The binder covers a surface of the Telluribacter DUF4174 domain-containing protein where helices, strands and loops meet. One loop presents an isoleucine and a tryptophan, another is rich in glycine and aspartate, and beside them lies a patch of hydrophobic side chains.

Target sequence: MWIALIMMVWAGQEAPSLQSRIERMIWKNRIVLVYAPEEESDLLRAQKDILTSQPAELTDRDIVVIECVKDRLSMKDQGYLIRQFQSKPEAFGVWLIGKDGDLKLQSEHPVSMDKLMGLIDSMPMRRAEMKRHN

The binder is a 118-residue nanobody with this starting sequence: QVQLVESGGGLVQAGGSLRLSCAASRSISSRYREGWYRQAPGKQRELVADIGPFGLTLYADSVKGRFTIARDNAKNTAYLQMNSLKPEDTAVYYCNAARADDPAERLWGQGTQVTVSS

Co-folded model of the target and the binder:
């Protein structure tokens, strides 16, 4: 009995869909979504280097980075990216989703930390957060 | 100033369904997250579901798989389809609209009672 329960839990568990993961973050996190068609993308590497250079700045703003590489995505998640984010399957993309679940920035080129932080820090929700810390 | 008009509440047996509507007096779907909060007697008001301008949806864990939120932008109306209702879903349901870039700007409907009998 308990072995069967363990097997059912293990065999029946799926990783959360990209859509479910993103939607659970509404009102909690900002999201930087990064997409590349392949692991060895120079643009993906450049964006990852930018984002990892200042991890405290990401944490301070409740930013979650989601990295998507075409060949690691399920067909459902690839379809979601095309449908919701209008991603181009063969092109690099980066998106900023606010805590309100709204699209704040989209680019086909890597985005600097200064640009990301400057945009976020200009938002009324972020300014209200900074006042509450004081 | 935007006005929110709620409808669709009532009494229903456990396992039944209801559909709530929230009509806005003008188009707000490009700037507001629209949804419902609920408050049961003796409890704090809690988010049930909302949907934003980009189309992303959020559901409380207690209603996932049973409730579905949608918008009809042509009618300036949001809908909450509530299926497989349970007695613990009994509450006053409040339509809510919050600005996407300023959560301090919230609009509230007057509330509609949903009662689920066992």
């Amino acid at each position: 009995m308990w072995i069967a329960l363990i097997m059912m839990v293990w065999a029946g568990q799926e990783a959360p869909s990209l859509q479910s993961r993103i939607e659970r973050m509404i009102w909690k996190n900002r999201i930087v979504l990064v997409y590349a068609p392949e692991e060895e993308s120079d643009l993906l590497r450049a964006q990852k280097d930018i984002l990892t250079s200042q991890p405290a700045e990401l944490t301070d703003r409740d930013i979650v980075v989601i990295e998507c590489v075409k060949d690691r995505l399920s067909m459902k998640d690839q379809g979601y990216l095309i449908r919701q984010f209008q991603s181009k399957p063969e092109a690099f993309g980066v998106w900023l989703i606010g805590k309100d679940g709204d699209l704040k920035l989209q680019s086909e080129h890597p985005v600097s930390m200064d640009k990301l932080m400057g945009l976020i820090d200009s938002m009324p929700m972020r300014r209200a957060e900074m006042k509450r810390h004081n | 100033q935007v006005q929110l008009v709620e409808s669709g509440g009532g009494l229903v047996q456990a396992g039944g369904s209801l559909r709530l509507s929230c009509a806005a007096s003008r188009s707000i779907s490009s700037r507001y997250r629209e949804g419902w909060y609920r408050q049961a007697p003796g409890k704090q008001r809690e988010l049930v579901a909302d949907i934003g301008p980009f189309g992303l949806t959020l559901y409380a864990d207690s209603v996932k798989g049973r409730f579905t939120i949608a918008r009809d932008n042509a009618k300036n109306t949001a809908y909450l389809q509530m299926n497989s209702l349970k007695p613990e879903d009994t509450a006053v349901y409040y339509c809510n609209a919050a600005r996407a870039d300023d959560p301090a700007e919230r609009l509230w409907g007057q509330g509609t009672q949903v009662t689920v009998s066992s």

All structures and binding outcomes described here come from computation, and none has been measured. Residues are numbered sequentially along each chain, not by an antibody scheme.

At the start, binder R33 in CDR1 spans target I26, W27 and D100. CDR2 reaches from target E23 and W27 to the hydrophobic patch of F85, I97 and L103, while CDR3 meets target W27, D100 and M125. Each trial makes one replacement in the baseline, the best design up to that point, and is compared with it.

## Trial 1: D101E

Binder D101 in CDR3 only grazes target D100, P124 and M125. With glutamate in its place, the design ranks higher and becomes the baseline. E101 rests against target P124 and forms a backbone-to-backbone hydrogen bond with target M125. Since the charge is unchanged, the benefit probably comes from the longer side chain settling more closely against the target.

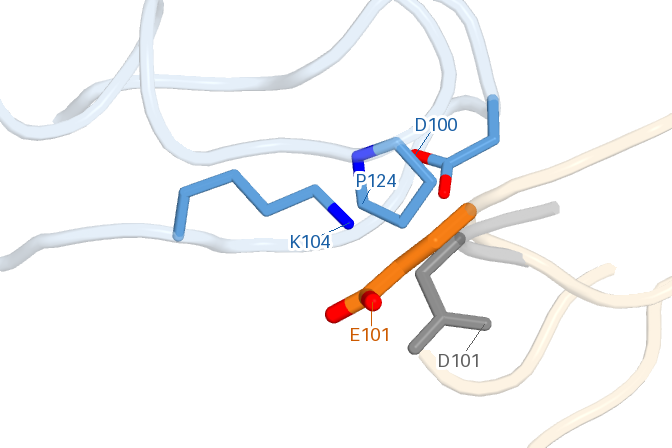
D101E near target D100, K104 and P124, with the old side chain in gray, the new one in orange and target residues in blue. Dashes in these pictures mark polar contacts in a single prediction; the text follows the consensus of the predictions, so the two can differ.

## Trial 2: P53A

Alanine replaces binder P53, a CDR2 residue lying against target D102. The predicted effect is neutral, and proline stays. A53 hydrogen-bonds to the same aspartate through its backbone, which may offset the loss of the ring contact.

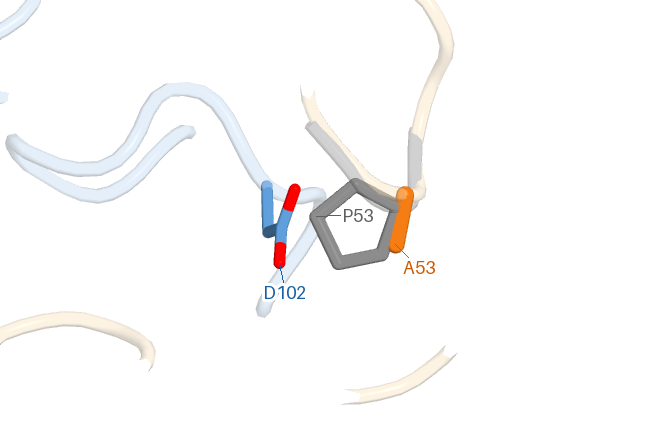
P53A beside target D102.

## Trial 3: T57R

Binder T57 in CDR2 hydrogen-bonds to target E23 through both backbone and side chain. An arginine here ranks about the same and is not adopted. Only the backbone bond remains, and no salt bridge with E23 appears, suggesting that the side chain matters little.

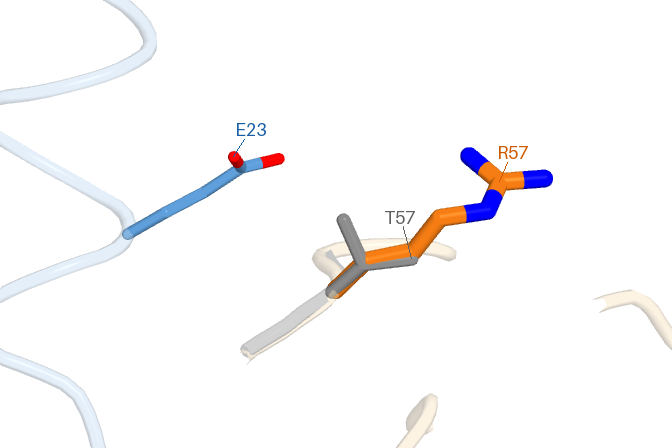
T57R beside target E23.

## Trial 4: F54V

Valine replaces binder F54 in CDR2, which contacts target Q84, F85, I97, D102 and L103 and makes a backbone hydrogen bond to Q84. The variant ranks far lower and is discarded. It has no reliably predicted placement on the target. A short, branched side chain probably cannot cover the patch that the ring occupies.

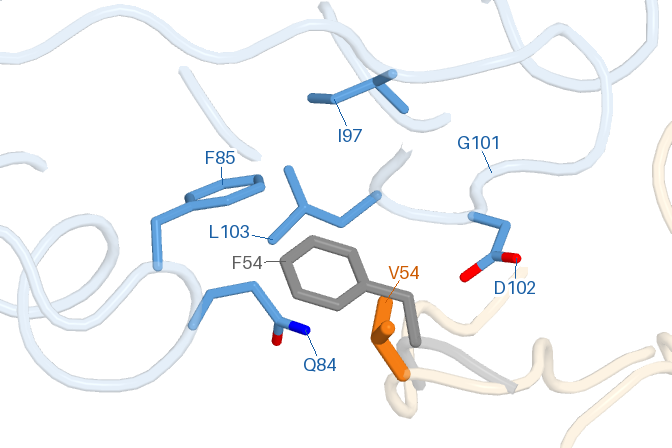
F54V with target Q84, F85, I97 and L103.

## Trial 5: L58F

Binder L58 in CDR2, which leans on target I26, becomes phenylalanine. This is computed to be unfavorable, so leucine stays. F58 makes no consistent contact with the target, perhaps because its larger, flat ring fits less well against the isoleucine.

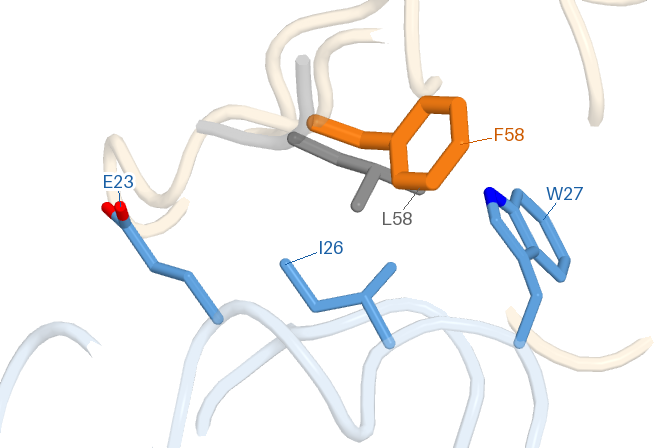
L58F near target E23, I26 and W27.

## Trial 6: R33F

Binder R33 lies along target I26, W27 and D100 and hydrogen-bonds to the D100 backbone. The predicted effect of phenylalanine here is strongly negative, and the baseline stands. No dependable bound arrangement emerges. The ring offers a flat packing surface but cannot donate the hydrogen bond, a likely part of the loss.

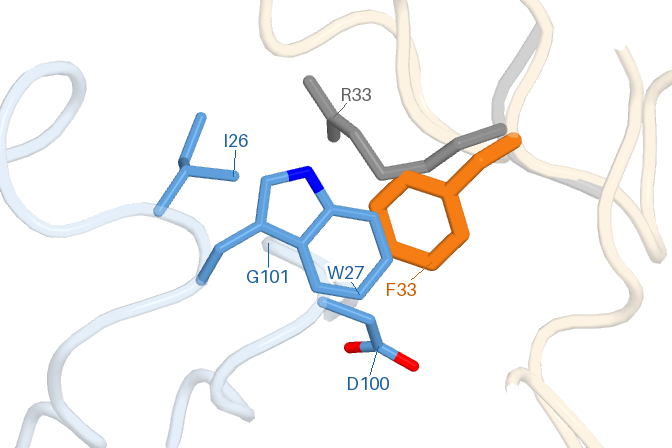
R33F overlaid on the baseline pose, with target I26, W27, D100 and G101.

## Trial 7: D50T

Threonine replaces binder D50, a CDR2 residue that hydrogen-bonds to target W27. The design ranks much lower and is set aside. T50 has no lasting target contact, and binder R33 no longer packs against target D100, although binder L56 gains contact with target I22. The aspartate may therefore help position R33 as well as engage the tryptophan.

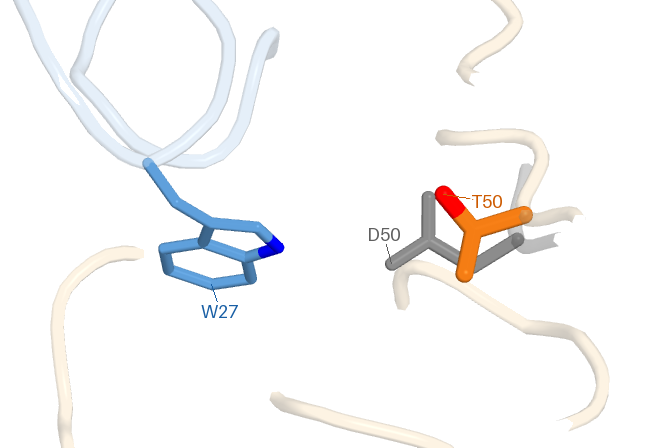
D50T beside target W27.

## Trial 8: F54L

Leucine takes the place of binder F54 on the patch around target F85, I97 and L103. The replacement is computed to be highly unfavorable and is dropped. How the variant would sit on the target is uncertain. Leucine is larger than valine and also hydrophobic, so the patch seems to need the reach or flat shape of the aromatic ring.

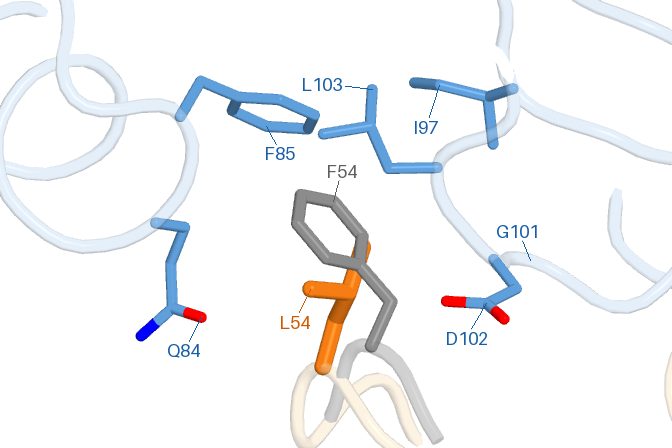
F54L with target Q84, F85, I97 and L103.

## Trial 9: D50L

Binder D50, the hydrogen-bond partner of target W27, becomes leucine. The predicted effect is large and negative, so aspartate remains. The complex cannot be modelled with confidence. Leucine has a similar branched shape but cannot accept a hydrogen bond from the indole, which suggests that shape alone is insufficient.

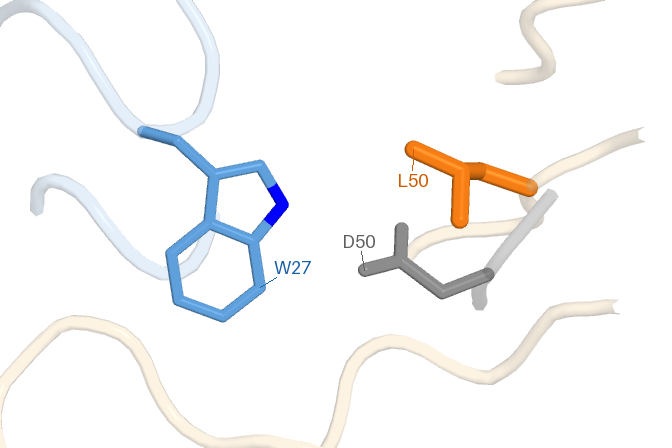
D50L beside target W27.

## Trial 10: F54S

Serine replaces binder F54, whose ring sits among target Q84, F85, I97, D102 and L103. This design ranks far lower than the baseline, which is retained. No trustworthy binding geometry is found. A small polar side chain presumably leaves the hydrophobic patch uncovered, consistent with the need for a ring inferred from valine and leucine.

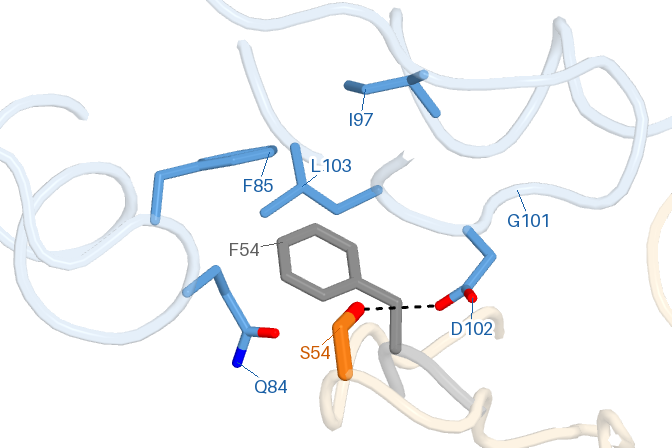
F54S with target Q84, F85, I97 and L103.

## Trial 11: A100G

Binder A100 in CDR3, which touches target D100, is trimmed to glycine. The ranking is essentially unchanged, and alanine is kept. G100 only brushes target W27 and D100. Binder L56 gains contact with target E23, and binder E101 with target G98 and K99, while binder R33 and F54 lose their packing against target D100 and D102, respectively. These shifts may roughly cancel.

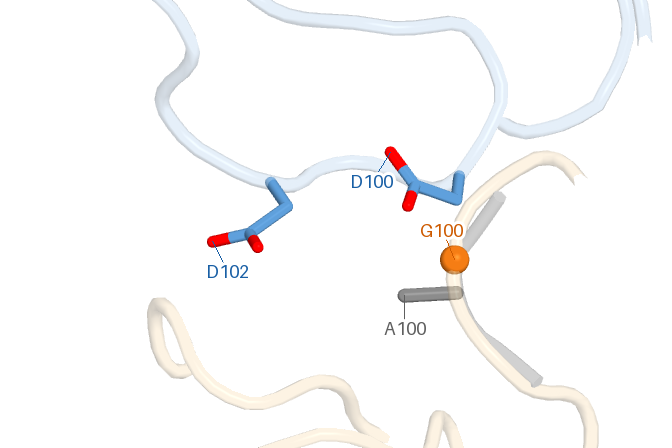
A100G near target D100 and D102.

## Trial 12: P53L

Leucine replaces binder P53 where it meets target D102. The change is computed to be strongly unfavorable and is not carried forward. The variant has no well-defined position on the target. Because alanine is tolerated, excess bulk beside the aspartate is a likelier cause than the loss of proline's rigidity.

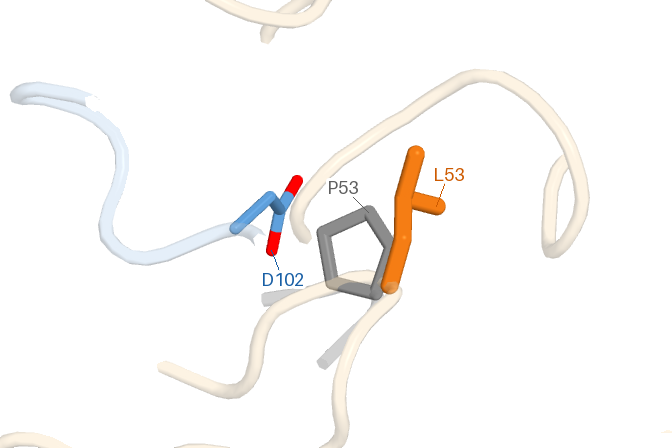
P53L beside target D102.

## Trial 13: R33K

Binder R33, which bridges target I26, W27 and D100, becomes lysine. The design ranks much lower, and arginine stays. The predicted placement is too uncertain to assign contacts. Neither lysine's charge nor phenylalanine's flat face suffices, so the site probably depends on the guanidinium group, which combines charge, planarity and hydrogen-bond donors.

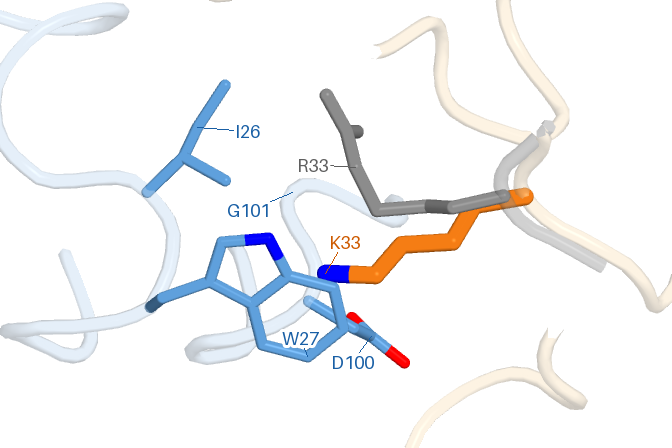
R33K overlaid on the baseline pose, with target I26, W27, D100 and G101.

## Trial 14: D50N

Asparagine replaces binder D50 at its hydrogen bond to target W27. A strongly negative effect is predicted, leaving the baseline as it is. No convincing complex is obtained. Asparagine nearly matches aspartate in size and can still accept a hydrogen bond. Taken with threonine and leucine, this suggests that the charged carboxylate itself is needed.

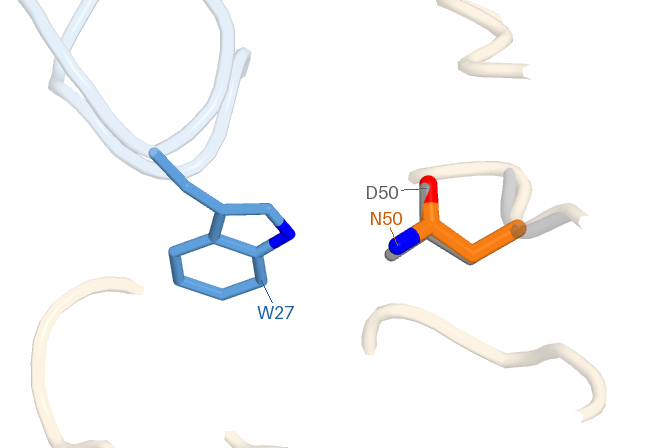
D50N overlaid on the baseline pose, with target W27.

## Trial 15: P103V

Binder P103 in CDR3 rests against target W27 and M125 in the baseline. With valine there, the design ranks higher and becomes the new baseline. V103 itself only skims target P124, but binder E101 gains contact with target G98 and K99, and binder D102 forms a salt bridge with target K104. Removing the proline may free the loop to bring these acidic residues toward the target's lysines.

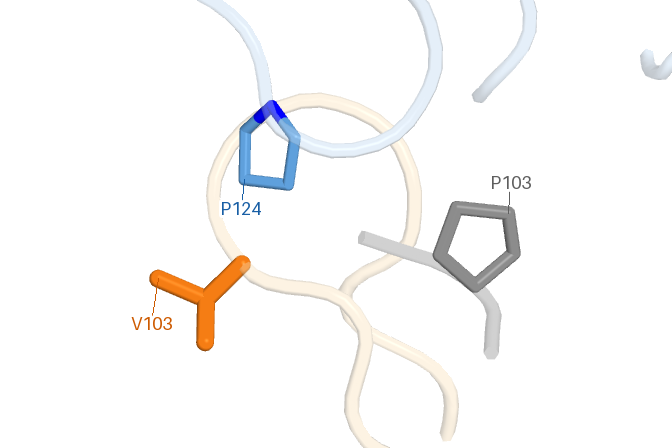
P103V near target P124, with the previous binder overlaid on the new pose.

## The resulting design

The best design carries D101E/P103V and has this sequence: QVQLVESGGGLVQAGGSLRLSCAASRSISSRYREGWYRQAPGKQRELVADIGPFGLTLYADSVKGRFTIARDNAKNTAYLQMNSLKPEDTAVYYCNAARAEDVAERLWGQGTQVTVSS

It ranks higher than the starting design, and its interface is predicted with moderate confidence. The contacts of CDR1 and CDR2 are largely preserved. Binder E101 now forms a salt bridge with target R30, hydrogen-bonds to the backbone of target K99, and nestles among target G98, K99, D100, K104, M123 and M125. Binder D102 pairs with target K104, and binder framework residue D61 with target R24. Some like charges remain close, with binder K64 near target R24 and binder D102 near target D100 and D102, but no trial tests their cost.

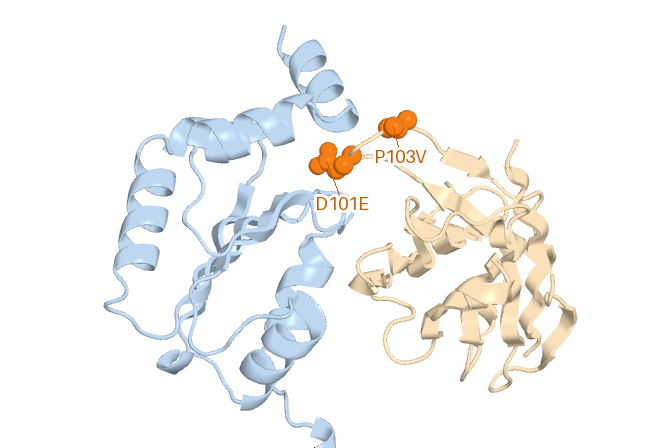
The whole final complex, with the target in pale blue, the binder in pale orange and the D101E/P103V side chains as orange spheres.

## What the target wants from a binder

The predictions favor an interface built on binder positions 33, 50 and 54. They call for arginine at 33 to lie along target I26 and W27 and bond to the target D100 backbone, aspartate at 50 to engage target W27, and phenylalanine at 54 to cover target F85, I97 and L103. Every replacement tried at these positions carries a large predicted penalty, including the conservative R33K, D50N and F54L.

Around this core, the predictions favor a compact proline or alanine at binder position 53 and leucine at 58, and they argue against leucine at 53 or phenylalanine at 58. Binder position 57 accepts threonine or arginine, and 100 accepts alanine or glycine. The computed gains lie in CDR3, with glutamate at 101 and valine in place of proline at 103, which together appear to let the binder's acidic side chains reach target R30, K99 and K104.